User: The target is bacterial ketosteroid isomerase.

Target sequence: MTNLEKSTTLLKQAYAAFNARDMEGALSTMHADVEWPNGMEGGTVHGHEGVREYWTRQWGMINPHVGPVSFELDSSGSVVVGVHQVVRDLSGKILLDRMVQHVYSVKEGLIQSMTIRD

Starting binder sequence: NDEPLSEAELWALLREIRAAVERTLRDGATREERRDLLRKIIRLSKRSRNPEQQRQGEELFRQVFGHFV

A model of the two together, with the target as the first chain:
């Protein structure tokens, strides 16, 4: 398997776990010292505990769904994922429906960092 | 939060949201301030039946909360 194919498998697992609210399944795709964006509150969170705390707050306020539709390597070796993002409130009403890009650094088979790009 | 809001109250809520978005973009915001802003936007979204209120709320939401995961 190519490095892109391995990363695609990993990232599909991460998105599926997130969408299923499988906290530990999603965290298992990440390095212990992962850097993850906090789009709801600003800045970044660090490590599994930082991500767990942030997602717990996020899922208490909104109901996001992130559907990957494309995977590419960029010139720096990052994995760029095209994502159809739908965010609902907890009653199910759509707050946001848009395409975004997620840019991942994957190291040694685990997510090291992610940034979100419009 | 579950009490009905009048049209006048919904327009006032929208004005509060707009002011908070402008301050956030100009000066930044604490995490708690961003959470409070999100709660107000959700409240407007839940209560408004007016398409123009909904359109303006979505525009303001996108300016600060363009992505989540």

Reply: The structures and binding effects described here, however plausible, are predictions rather than measurements.

User: The first trial changes the binder's R to A at position 34 and F to D at position 65. What happens?

Reply: The pair is expected to reduce affinity greatly, so the starting binder remains the current lead. Its R34 hydrogen-bonds to the backbone of target G39 and M40, and its F65 rests against that methionine. Both interactions are probably lost, though the variant cannot be placed reliably.

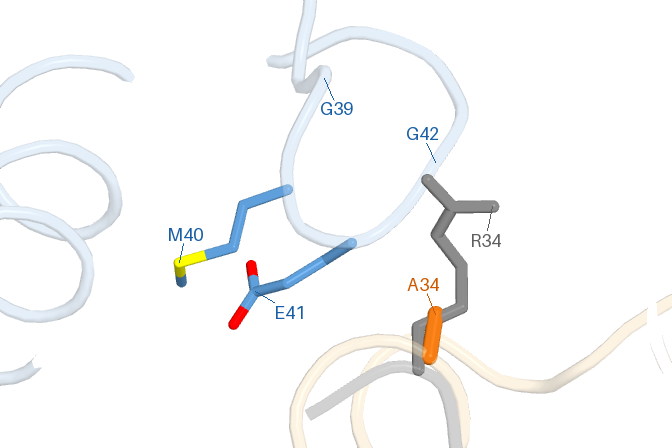
R to A at position 34, overlaid on the earlier pose, with the old side chain gray, the new orange, and target G39, M40, E41 and G42 blue. The close-ups each come from a single predicted structure, whose polar contacts are dashed; the text follows the consensus of the predictions, so the two can differ.

User: What about F to W at position 65 with V to Q at position 69?

Reply: Together they are expected to reduce affinity. Binder W65 reaches more target residues, but Q69 leaves the pocket of target F18, W36, V66 and H102 for I116, and the pose shifts. A polar amide may suit that largely nonpolar pocket poorly, though neither mutation is isolated.

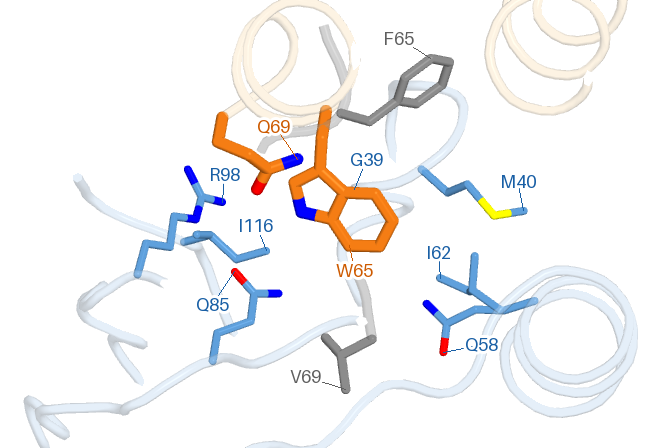
F to W at position 65 and V to Q at position 69 near target M40, I62 and I116, with the old binder overlaid on the new pose.

User: And R to Y at position 34?

Reply: This alone is expected to reduce affinity sharply. Tyrosine still touches target E41 but loses the hydrogen bonds to G39 and M40, suggesting that arginine's flexible reach and multiple donors matter here.

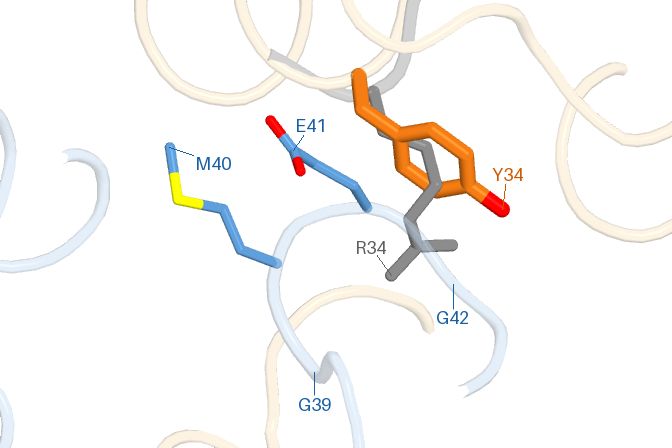
R to Y at position 34, beside target G39, M40 and E41.

User: How do L to Y at position 38 and I to V at position 42 fare?

Reply: A large reduction in affinity is expected. Binder L38 nestles against target M40, M61 and I62, while I42 only grazes the surface. Tyrosine may be too bulky or polar there, but no reliable pose supports that inference.

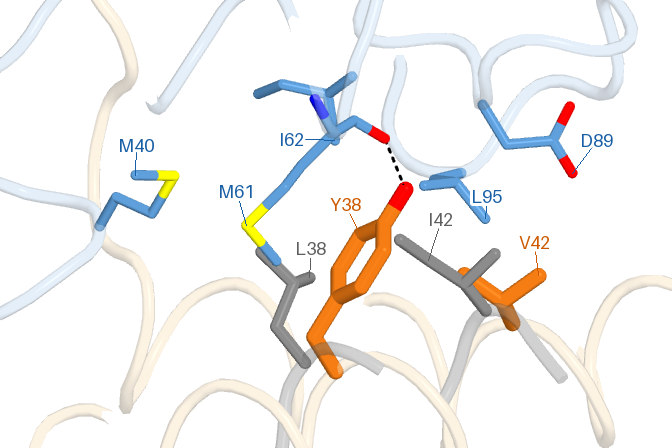
L to Y at position 38 and I to V at position 42, near target M40, M61 and I62.

User: What does R to I at position 39 do?

Reply: It is expected to reduce affinity. Either side chain merely brushes target M61. Binder L38 loses target I62, but other contacts form, leaving the cause unclear.

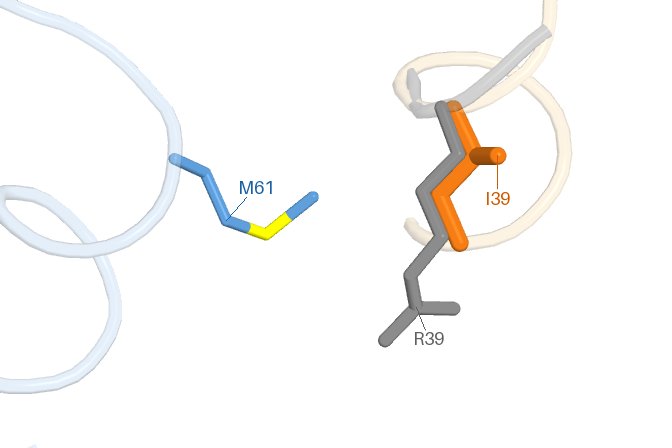
R to I at position 39, beside target M61.

User: And R to E at position 62?

Reply: Affinity is expected to stay about the same. Arginine skims target L96 and R98, whereas glutamate lies against both and forms a salt bridge with R98. The cost of shedding water may offset that attraction.

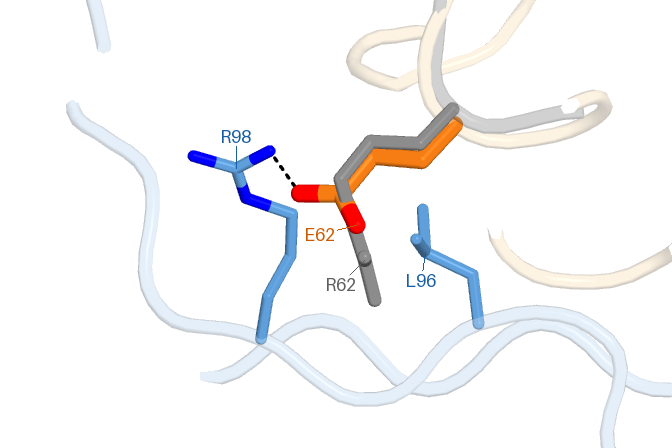
R to E at position 62, with target L96 and R98.

User: What about V to I at position 69?

Reply: Little change in affinity is expected. The binder's terminal residue keeps its pocket and adds target Y15, so the extra carbon seems merely tolerated. The starting binder is still the current lead.

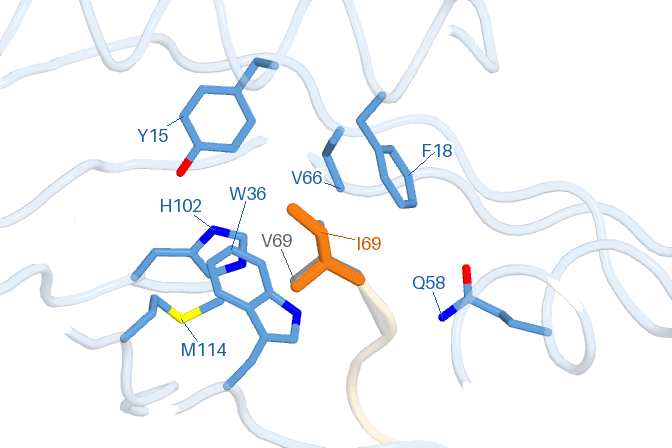
V to I at position 69, among target Y15, F18 and W36.

User: How does E to Q at position 58 fare?

Reply: It is expected to enhance affinity greatly, and this variant becomes the current lead. Glutamate on the binder's third helix has no stable partner, while glutamine hydrogen-bonds to the backbone of target I94 and rests against L95. Its amide can donate a hydrogen bond and avoids charge beside a leucine, plausibly explaining the gain.

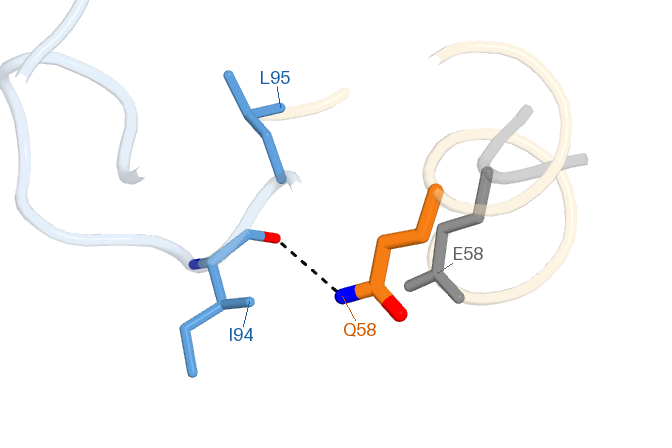
E to Q at position 58, beside target I94 and L95.

User: On that background, what about R to V at position 47 and R to F at position 62?

Reply: These mutations are expected to reduce affinity. Binder position 47 has no lasting target contact either way, and F62 keeps target L96 and R98 while removing a charge repulsion. The contacts do not readily explain the loss.

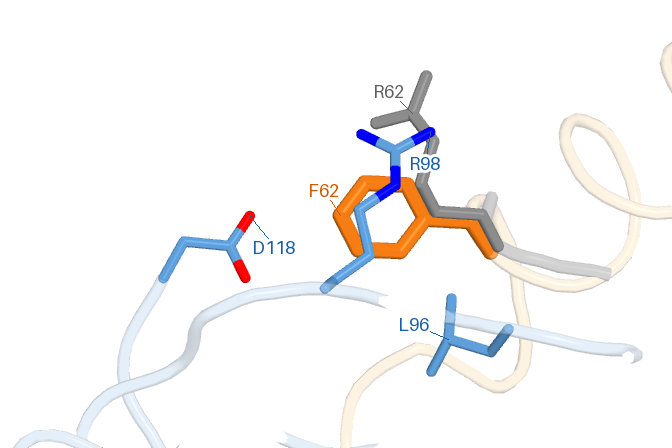
R to F at position 62, near target L96, R98 and D118.

User: And F to W at position 68?

Reply: Expected affinity is essentially unchanged, so phenylalanine stays. Tryptophan keeps target G39, M40 and I62 and adds target Q58, P64 and V87, but the wider coverage brings no evident benefit.

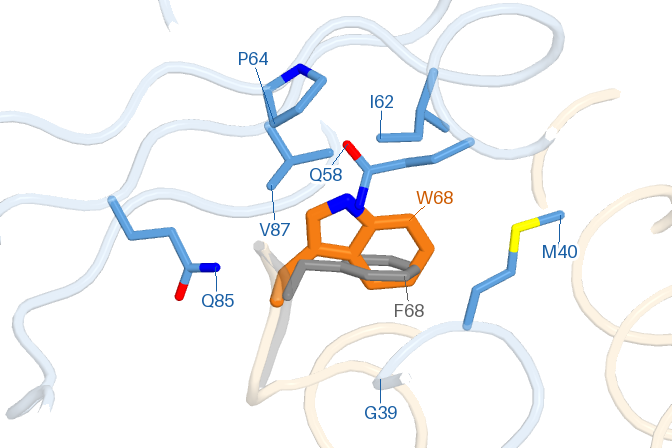
F to W at position 68, among target M40, I62, P64 and V87.

User: What follows from I to V at position 42 with K to M at position 46?

Reply: The combination is expected to enhance affinity, and both mutations enter the current lead. On the binder's second helix, V42 eases away from target M61, while M46 lies against target D89 in place of a backbone hydrogen bond to K93. Removing positive charge near that target lysine may help, though credit cannot be divided.

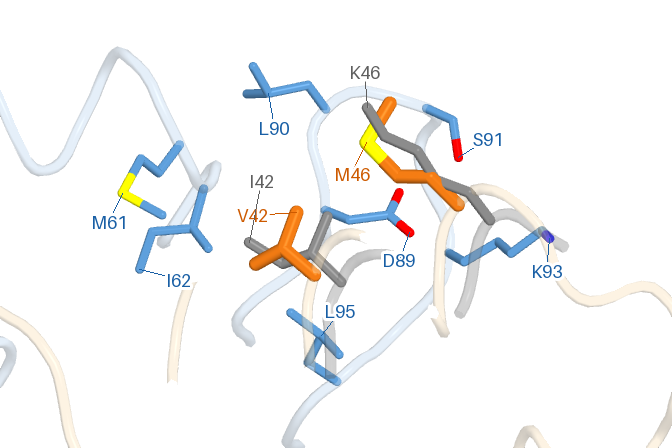
I to V at position 42 and K to M at position 46, near target M61, D89 and K93.

User: What about R to L at position 31 and F to L at position 65?

Reply: They are expected to reduce affinity substantially. Binder L31 keeps target E41 but cannot hydrogen-bond to G42, and the smaller L65 loses target M40. Either could loosen the hold on this target loop.

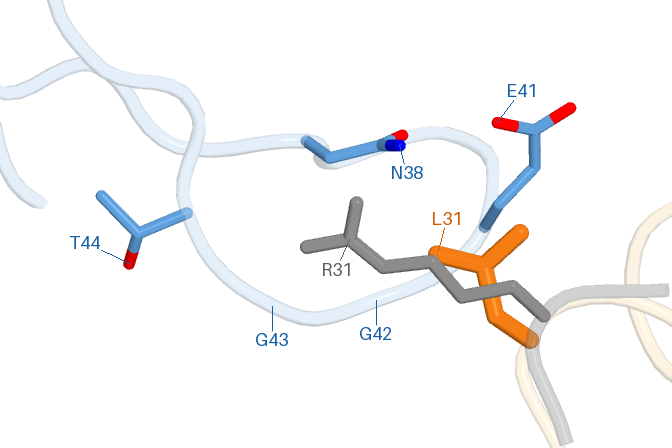
R to L at position 31, beside target E41 and G42.

User: And S to T at position 45 with R to W at position 62?

Reply: Reduced affinity is expected. Binder T45 retains hydrogen bonds to target D89 and K93, and W62 still meets target L96 and R98. Binder G66 loses its backbone hydrogen bond to target R98, perhaps because of the added bulk.

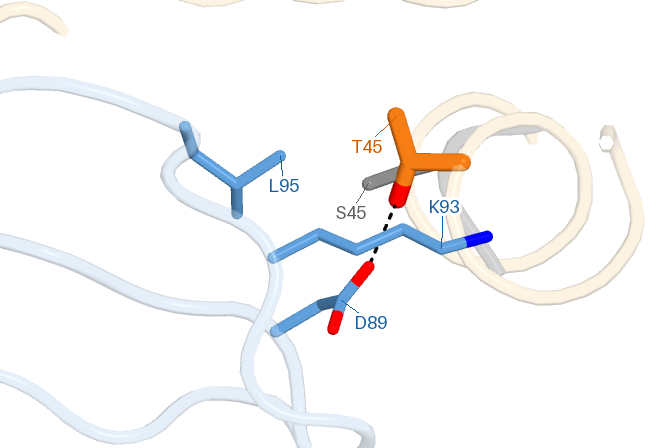
S to T at position 45, with target D89, K93 and L95.

User: How does V to W at position 69 do?

Reply: It is expected to leave affinity about level, and valine stays. Tryptophan reaches further pocket residues, including target A14 and Y15, and hydrogen-bonds to target H102 and Y104. The pocket apparently accommodates bulk without rewarding it.

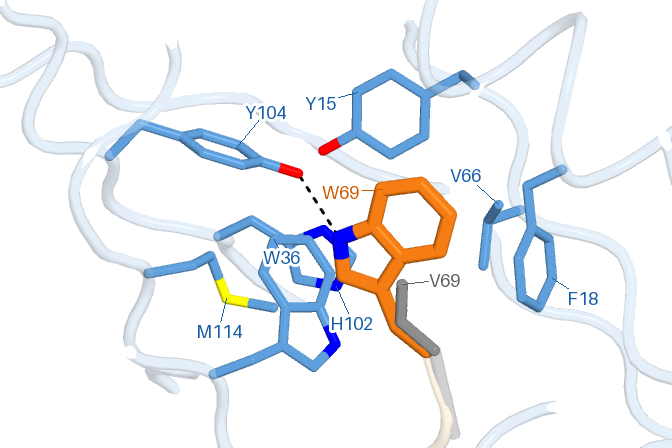
V to W at position 69, among target Y15, W36, H102 and Y104.

User: What about R to D at position 34?

Reply: This is expected to reduce affinity severely. No dependable pose emerges, but aspartate cannot replace arginine as a donor to the backbone of target G39, and it may repel target E41.

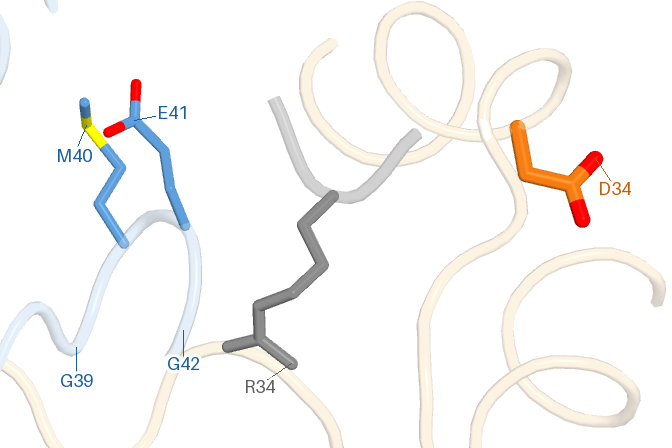
R to D at position 34, overlaid on the earlier pose beside target G39 and E41.

User: And L to F at position 38 with F to L at position 61?

Reply: The two are expected to reduce affinity. Binder F38 adds target I62, but L61 keeps only target L95, giving up V87 and L96. Thinner coverage of that hydrophobic patch may contribute, as may binder R34 losing its bond to target G39.

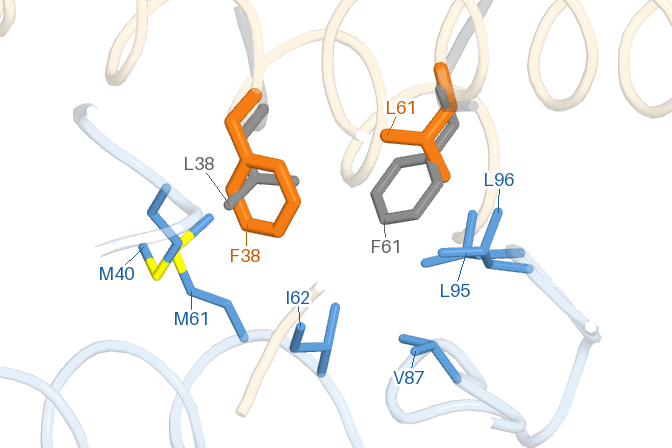
L to F at position 38 and F to L at position 61, near target I62, V87, L95 and L96.

User: What happens with F to M at position 61 and V to L at position 69?

Reply: No appreciable affinity change is expected, and neither is kept. Binder M61 loses target V87 but holds L95 and L96, while binder L69 occupies the terminal pocket. Both seem adequate nonpolar substitutes.

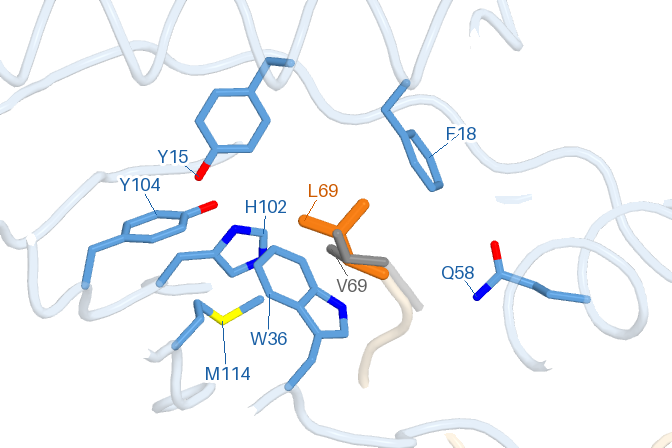
V to L at position 69, among target F18, W36 and H102.

User: How about L to Y at position 38 with F to S at position 68?

Reply: This pairing is expected to reduce affinity greatly. Binder S68 keeps its backbone bond to target Q85 but loses target M40, Q58 and I62. Lost nonpolar contact is a likely cause, although binder Y38, which still touches target M40 and M61, may share responsibility.

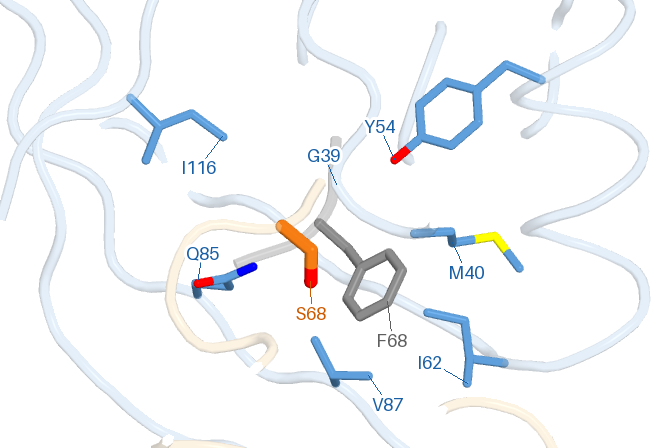
F to S at position 68, near target M40, I62 and Q85.

User: And R to D at position 49 with F to I at position 68?

Reply: These are expected to enhance affinity, and both join the current lead. In the binder's loop, R49 has no steady partner, whereas D49 forms a salt bridge with target K93. Binder I68 preserves phenylalanine's contacts. The new charge pair is a plausible explanation, but neither mutation appears alone.

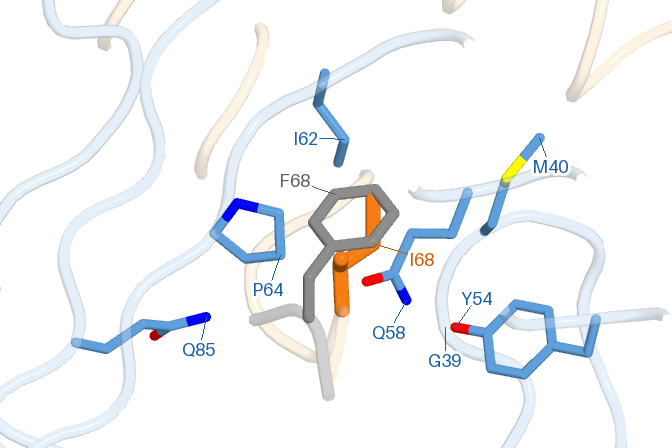
F to I at position 68, among target G39, M40, Q58 and I62.

User: Which design comes out best overall?

Reply: The current lead, whose predicted affinity far exceeds the starting binder's. It carries V42, M46, D49, Q58 and I68.

Its sequence: NDEPLSEAELWALLREIRAAVERTLRDGATREERRDLLRKIVRLSMRSDNPEQQRQGQELFRQVFGHIV

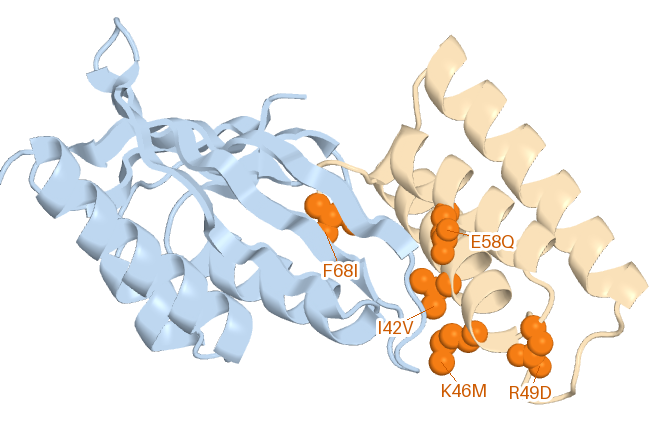
The whole complex, with the target pale blue, the binder pale orange and side chains differing from the start as orange spheres.

User: What does this target want from a binder?

Reply: The predictions favor hydrogen-bond donors facing the target's backbone: binder R34 for target G39 and M40, and binder Q58 for target I94. Near target D89 and K93, they favor binder M46 and D49, each supported only as part of a pair.

Nonpolar side chains carry much of the rest: on the binder, leucine at 38, phenylalanine or methionine at 61, phenylalanine at 65, isoleucine or an aromatic at 68, and a hydrophobic residue at 69, where extra size adds little.

The predictions argue against replacing binder R34 or putting isoleucine at 39. More tentatively, since the evidence comes from paired mutations, they disfavor aromatics at 38 and 62, replacing F65, serine at 68 and glutamine at 69.